Student: The target is ribosomal RNA small subunit methyltransferase G from Acidothermus cellulolyticus.

Target sequence: MNVGSNEEAETLRHLFGVRWPLVVRYVEWLSTAGLERGLIGPAEVDRLWERHIANCAALAPLIPVDQRVIDVGSGAGLPGIVLALARPDLEVLLIEAMSRRTAFLREVVADLGLRDVTVENSRAENVACTAPVVTARAVAPLPRLVKNVAHLLEPGGVLLALKGARVWQEVHAAEHLLAKLGYQPGVEVLTVRAVAGQLTVQRDADASNDRRWATVVRVIKQ

Starting nanobody binder, numbered sequentially along the chain: QVQLVESGGGLVQAGGSLRLSCAASGSISSPYYMGWYRQAPGKQREVVATSFNGRFELYADSVKGRFTISRDNDKNTVDLQMNNLKPEDTADYYCRALTWTITEKADRYWGQGTQVTVSS

The two are predicted to dock like this:
Amino acid sequence: MNVGSNEEAETLRHLFGVRWPLVVRYVEWLSTAGLERGLIGPAEVDRLWERHIANCAALAPLIPVDQRVIDVGSGAGLPGIVLALARPDLEVLLIEAMSRRTAFLREVVADLGLRDVTVENSRAENVACTAPVVTARAVAPLPRLVKNVAHLLEPGGVLLALKGARVWQEVHAAEHLLAKLGYQPGVEVLTVRAVAGQLTVQRDADASNDRRWATVVRVIKQ
Amino acid sequence: QVQLVESGGGLVQAGGSLRLSCAASGSISSPYYMGWYRQAPGKQREVVATSFNGRFELYADSVKGRFTISRDNDKNTVDLQMNNLKPEDTADYYCRALTWTITEKADRYWGQGTQVTVSS
């Protein structure tokens, strides 16, 4: 497992607790069927633990207890399945438009015994239900993402989007859209890291020398 | 069977401190989640603080900075240190635990509660 320091690897293992064997089995799904079916690229296989598992697990401290979560454009189940494994108190709906990807998701959910996870083969814009939390990773640039998921959020609900190096360009591009789409003004950019065996959330931290697990955009629906 | 036993409640003046303790008994090797909820008279039960396997903690906004949750996974105990108490913290405080096996949905357990009264 290549997540960074031995302390970070231990933090990740303990985050999942007794579900750690299911996480290992999910990584096997990603590295075999996920790769074979084109859900995970060959360059990603060498970095599954740091790029996918730890990155997606970084959302765990950002979600209140016992929430319903909609994961949009779930793909291979990222972040949705990782969240379900880290947070068994959540109810998670995985939305994915491509039938081949939803077939993979249903196989994984069944194999891992994830009874609080459901899969919907649909485009996000066609989903009628709402939730207090919506997650997304690698679905769309932020301006398009906030537009496509606004109807999925309950009043006061939160969008949590995993982002990369272009996060601030995307935030600046999206800010003018928020009011007309029914969001509160402002976008939060959060950094999640493992510090002293715990996940720590920091706003607007300098990324130049950190061992961050993720950068997360948080936007609140009015 | 798992039993959750709370202790440490009582009467305290505003600005004071209390420490609540909760112990899980029974055959729990490592509960995934232990935490504290409260219910004031005529109000719905609300979450106060939770610890997810000691890896992160969540706090209600109303108690952030004043309350600290701490957990001992070896003893299956969770404590809530409550500082700078206010009359609006008056409530019954309940311990909660969530446990599971790798093949089953998590079981949810509640304690019977301990009363905290904060007088002005």

All structures and outcomes here are computed predictions, untested by experiment.

In the binder, S29 in CDR1 has no stable target contact, and L58 in CDR2 rests against target P61 and P64. Should I expect S29->Y with L58->Q to boost binding?

Tutor: Yes, a boost is predicted, making this the running best. Y29 makes no lasting contact, but Q58 hydrogen-bonds to the backbone of target P61 and I63. An amide may suit that backbone better than leucine can, though neither change is tested alone.

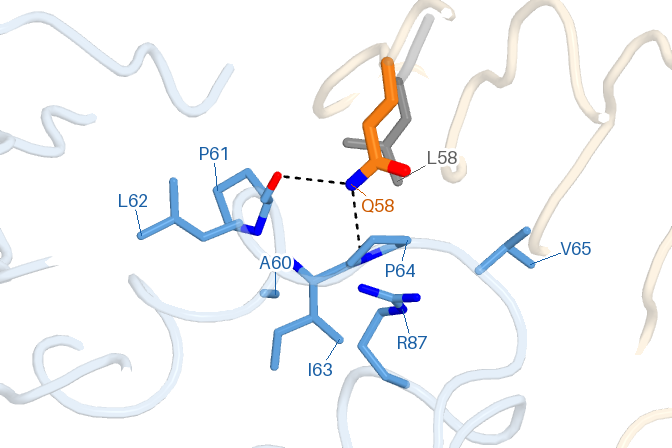
L58->Q, with the old side chain gray, the new one orange, and target residues including P61, I63 and P64 blue. Here and below, any dashes link polar atoms that lie close in one sampled model; the discussion ignores those that don't recur across predictions.

Student: In CDR3, binder T103 grazes target G113, and E104 has no stable contact. True or false: the T103->G, E104->W variant would outperform the running best.

Tutor: False, it is predicted to underperform badly, and it cannot be placed reliably on the target. Glycine's flexibility or tryptophan's bulk might disturb the loop.

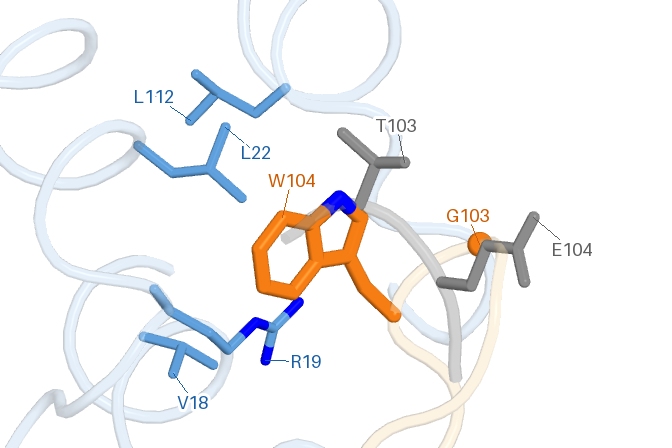
T103->G and E104->W, with target V18, R19, L22 and L112.

Student: Binder Y32 lies against target R87, P88 and D89, hydrogen-bonding to R87 and D89. Does the Y32->R variant retain less affinity than the running best?

Tutor: Yes, far less in the prediction. The binder shifts, and R32 only brushes target H14 and G17. A positive charge is probably unwelcome near target R87.

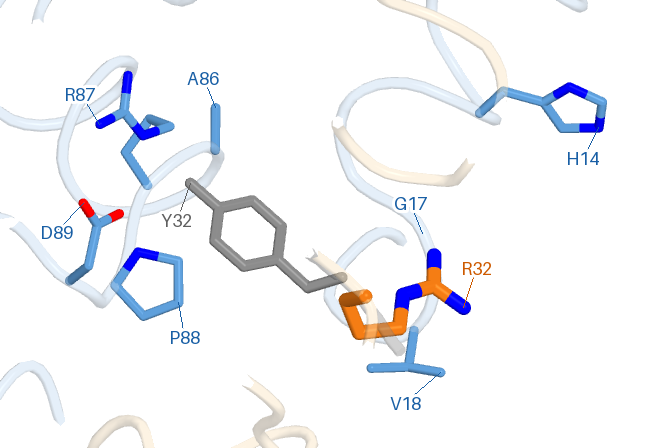
Y32->R, with target H14, G17, R87, P88 and D89.

Student: Binder Q58 bonds to the backbone of target P61 and I63, while binder I102 touches target L22. Should I expect Q58->W with I102->N to boost binding?

Tutor: No, expect a steep decline, with no dependable model of the complex. Tryptophan cannot reproduce glutamine's amide bonding, and asparagine removes a hydrophobic side chain, so either could be responsible.

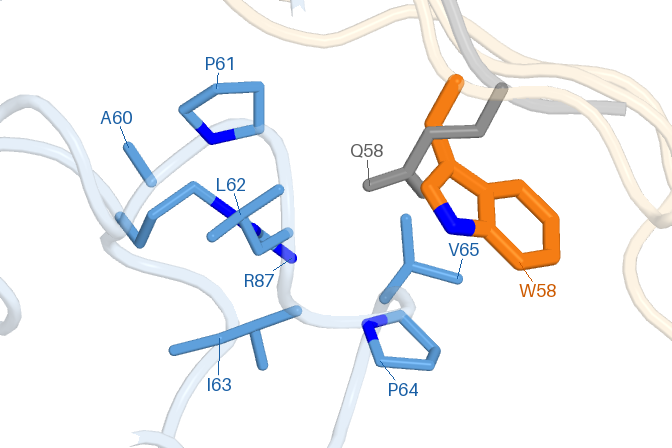
Q58->W, with target P61, I63, P64 and V65.

Student: Binder W100 in CDR3 contacts target V18, R19 and P88. True or false: the W100->N variant would outperform the running best.

Tutor: False, a tie is predicted, so W100 stays. N100 keeps only target V18, while the backbone of binder I102 gains a hydrogen bond to target R19. The large ring seems dispensable.

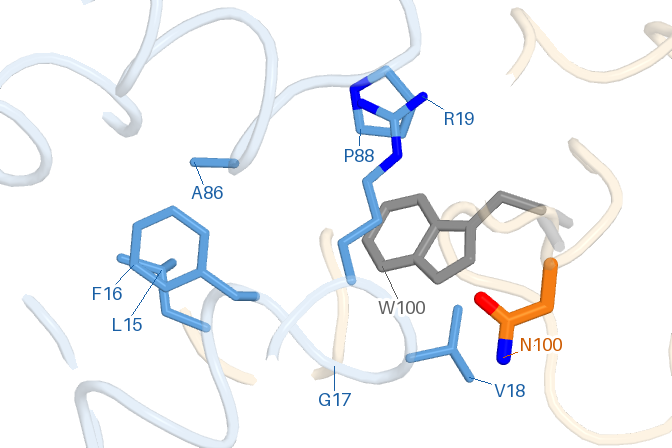
W100->N, with target V18, R19 and P88.

Student: Binder T101 has no consistent target contact. Does the T101->G variant retain less affinity?

Tutor: Yes, its predicted affinity is much lower. G101 also lacks a partner, but contacts move elsewhere: binder Y32 loses its bond to target R87, and binder F52 trades target V65 for L15 and P61. Threonine may support the shape of CDR3.

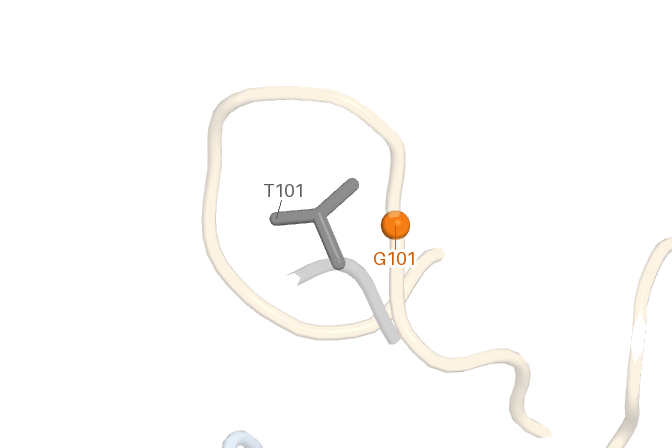
T101->G, with the old binder laid onto the new pose and no target residue near enough to draw.

Student: Should I expect T101->S, at that same noncontacting position, to boost binding?

Tutor: No, expect another large decline. S101 skims target R19, and the same contacts rearrange. Since serine keeps the hydroxyl, threonine's methyl branch is probably what steadies the loop.

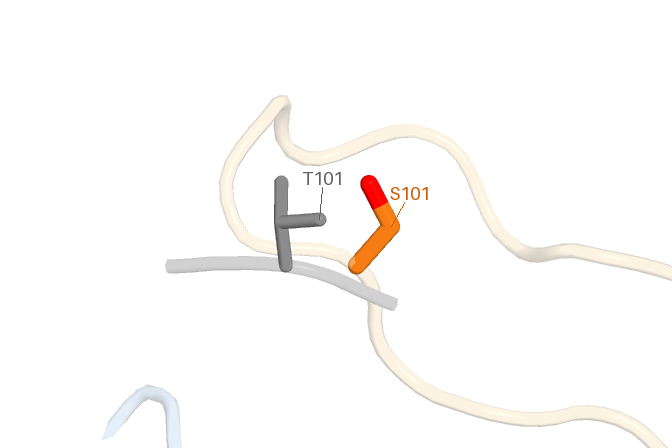
T101->S, with no target residue near enough to draw.

Student: Binder R55 in CDR2 touches target H14 and L15, hydrogen-bonds to the G197 backbone, and pairs backbone to backbone with L199. True or false: the R55->V variant would outperform the running best.

Tutor: True, it is predicted to bind better and becomes the running best. V55 gives up the G197 bond, keeps the other contacts, and also nestles against target L199. A compact hydrophobic side chain likely suits these leucines, and valine favors the extended backbone used in strand pairing.

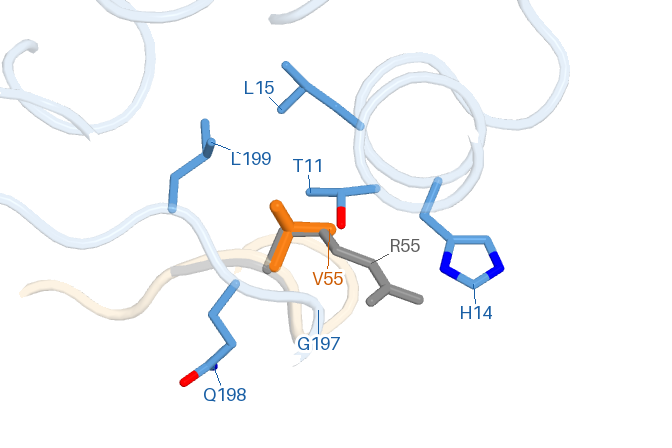
R55->V, with target H14, L15, G197 and L199.

Student: Binder Y32 sits along target R87 to D89, and binder Y33 touches target V65. Does the Y32->D, Y33->M variant retain less affinity?

Tutor: No, predicted affinity is about the same, and neither change is kept. D32 forms a salt bridge with target R19, while M33 scarcely reaches V65. The new charge pair may offset the lost ring contacts.

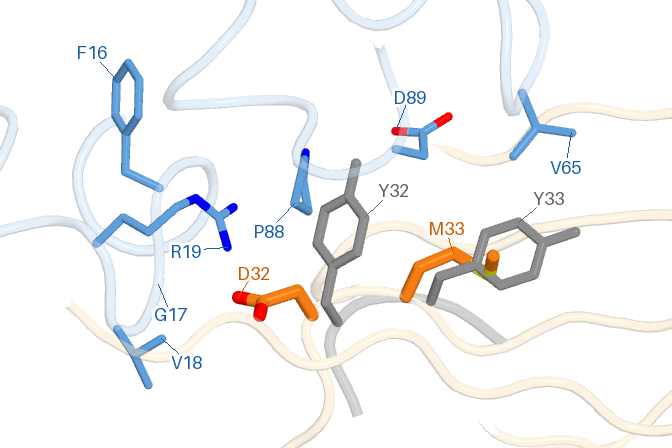
Y32->D and Y33->M, with target R19, V65, P88 and D89.

Student: Should I expect a boost from Y32->F, given that tyrosine's hydrogen bonds to target R87 and D89?

Tutor: No, expect essentially no change, so Y32 stays. F32 loses those bonds but still lies against target P88 and D89, suggesting that the hydroxyl adds little.

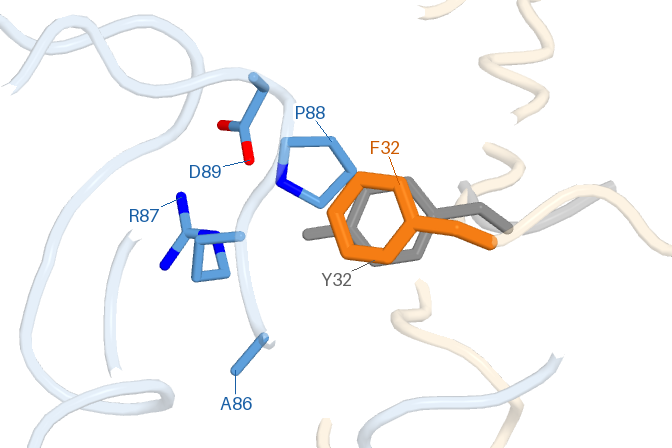
Y32->F, with target A86, R87, P88 and D89.

Student: Binder F56 in CDR2 sits against target L15, A60 and P61. True or false: the F56->V variant would outperform the running best.

Tutor: False, it is predicted to underperform by a wide margin. V56 reaches only P61, so valine is probably too short to span this hydrophobic patch.

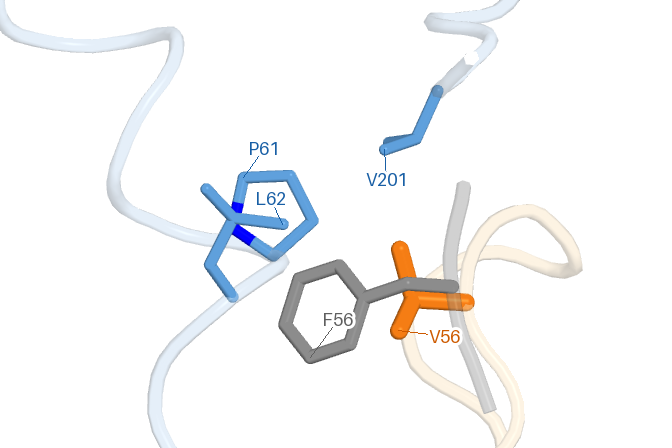
F56->V, with the old binder laid onto the new pose, beside target P61, L62 and V201.

Student: Binder F52 contacts target V65 and R87. Does the F52->Y variant retain less affinity?

Tutor: No, it retains about the same modelled affinity, and F52 stays. Y52 adds a hydrogen bond to target R87 but loses V65, plausibly an even trade.

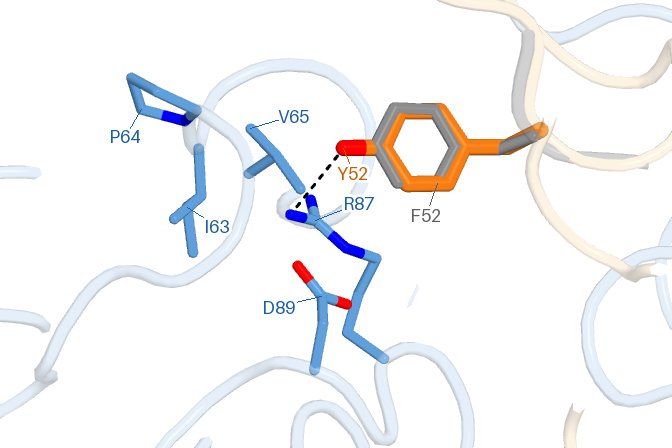
F52->Y, with target V65, R87 and D89.

Student: Returning to binder F56, against target L15, A60 and P61, should I expect F56->L to boost binding?

Tutor: No, expect a decline, though a smaller one than with valine. L56 keeps those partners and reaches target L199, which binder V55 stops leaning on. Phenylalanine's broad ring probably fills the space better than either smaller side chain.

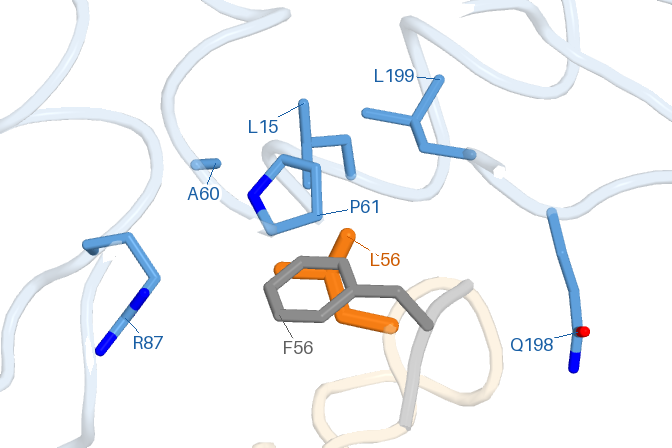
F56->L, with target L15, A60, P61 and L199.

Student: Binder P31 in CDR1 has no lasting target contact. True or false: the P31->I variant would outperform the running best.

Tutor: True, the prediction favors it, and it becomes the running best. I31 has no stable contact either, but binder Y29 and S30 now meet target V18, and binder Y33 hydrogen-bonds to target D66. Some contacts go, including binder I102 with target L22. Removing proline's constraint may let CDR1 settle against the target.

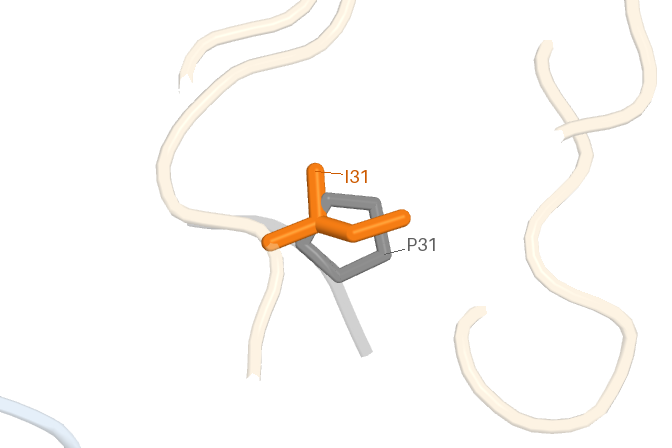
P31->I, with no target residue near enough to draw.

Student: Binder W100 now touches target V18 and R19. Does the W100->E variant retain less affinity?

Tutor: No, computed affinity is about level, and the change is not kept. E100 contacts target V18 and P88 and forms a salt bridge with R19. That bridge may only repay the cost of taking the charges partly out of water.

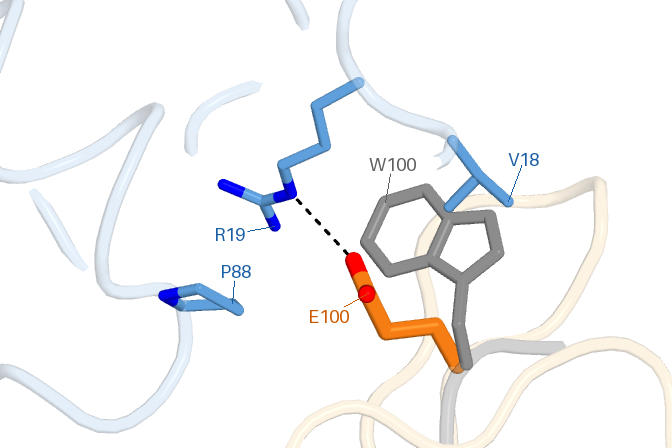
W100->E, with target V18, R19 and P88.

Student: Binder Y33 contacts target V65, D66 and D89, hydrogen-bonding to D66, which also forms a salt bridge with binder R96. Should I expect Y33->P with R96->F to boost binding?

Tutor: No, expect a sharp decline. Neither new residue holds a target contact. Losing both bonds to D66 is a plausible cause, although proline could also distort CDR1, and the two changes cannot be separated.

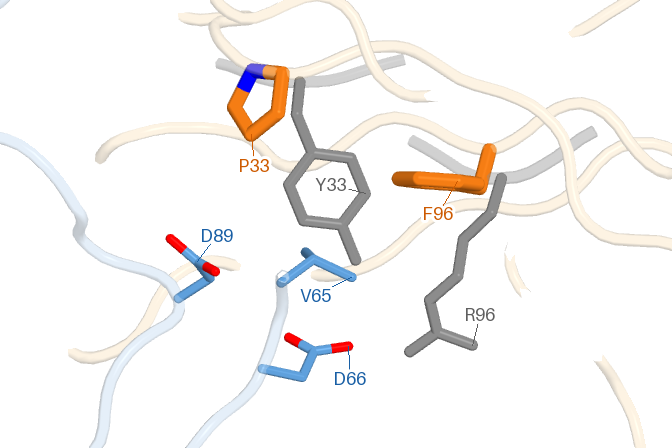
Y33->P and R96->F, with target V65, D66 and D89.

Student: Binder W100 still rests on target V18 and R19. True or false: the W100->F variant would outperform the running best.

Tutor: False, the two are predicted to tie, so W100 stays. F100 touches target V18 and P88. With asparagine and glutamate also tying, this position looks tolerant.

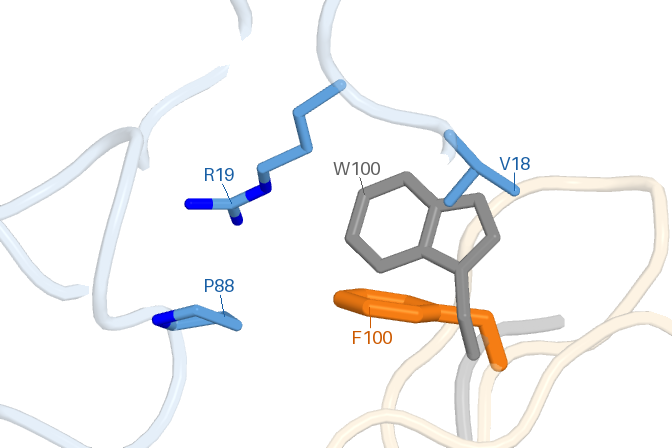
W100->F, with target V18, R19 and P88.

Student: Which design is best overall?

Tutor: The one carrying S29->Y, P31->I, R55->V and L58->Q. It is predicted to bind far better than the starting design, with a confidently modelled interface.

Its sequence: QVQLVESGGGLVQAGGSLRLSCAASGSIYSIYYMGWYRQAPGKQREVVATSFNGVFEQYADSVKGRFTISRDNDKNTVDLQMNNLKPEDTADYYCRALTWTITEKADRYWGQGTQVTVSS

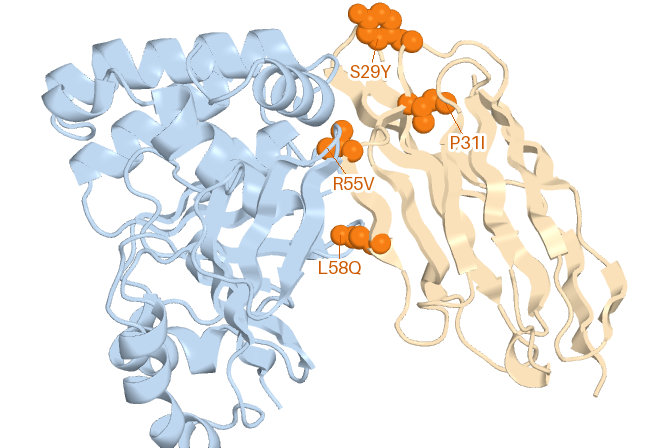
The final complex, with the target pale blue, the binder pale orange and the changed side chains as orange spheres.

Student: What does this target want from a binder?

Tutor: The predictions favor a CDR2 that combines hydrophobic fit with backbone hydrogen bonds. That means compact valine at 55 beside target L15 and L199, an aromatic ring at 56 against target L15, A60 and P61, and probably an amide at 58 for the backbone of target P61 and I63.

They also favor isoleucine over proline at binder 31, threonine at 101, and keeping binder Y33 and R96 as partners for target D66. Binder 32 and 52 each accept tyrosine or phenylalanine, and 100 accepts varied chemistry.

They argue against arginine at binder 32, smaller side chains at 56 or 101, and the paired changes tried at 103 and 104, 58 and 102, and 33 and 96.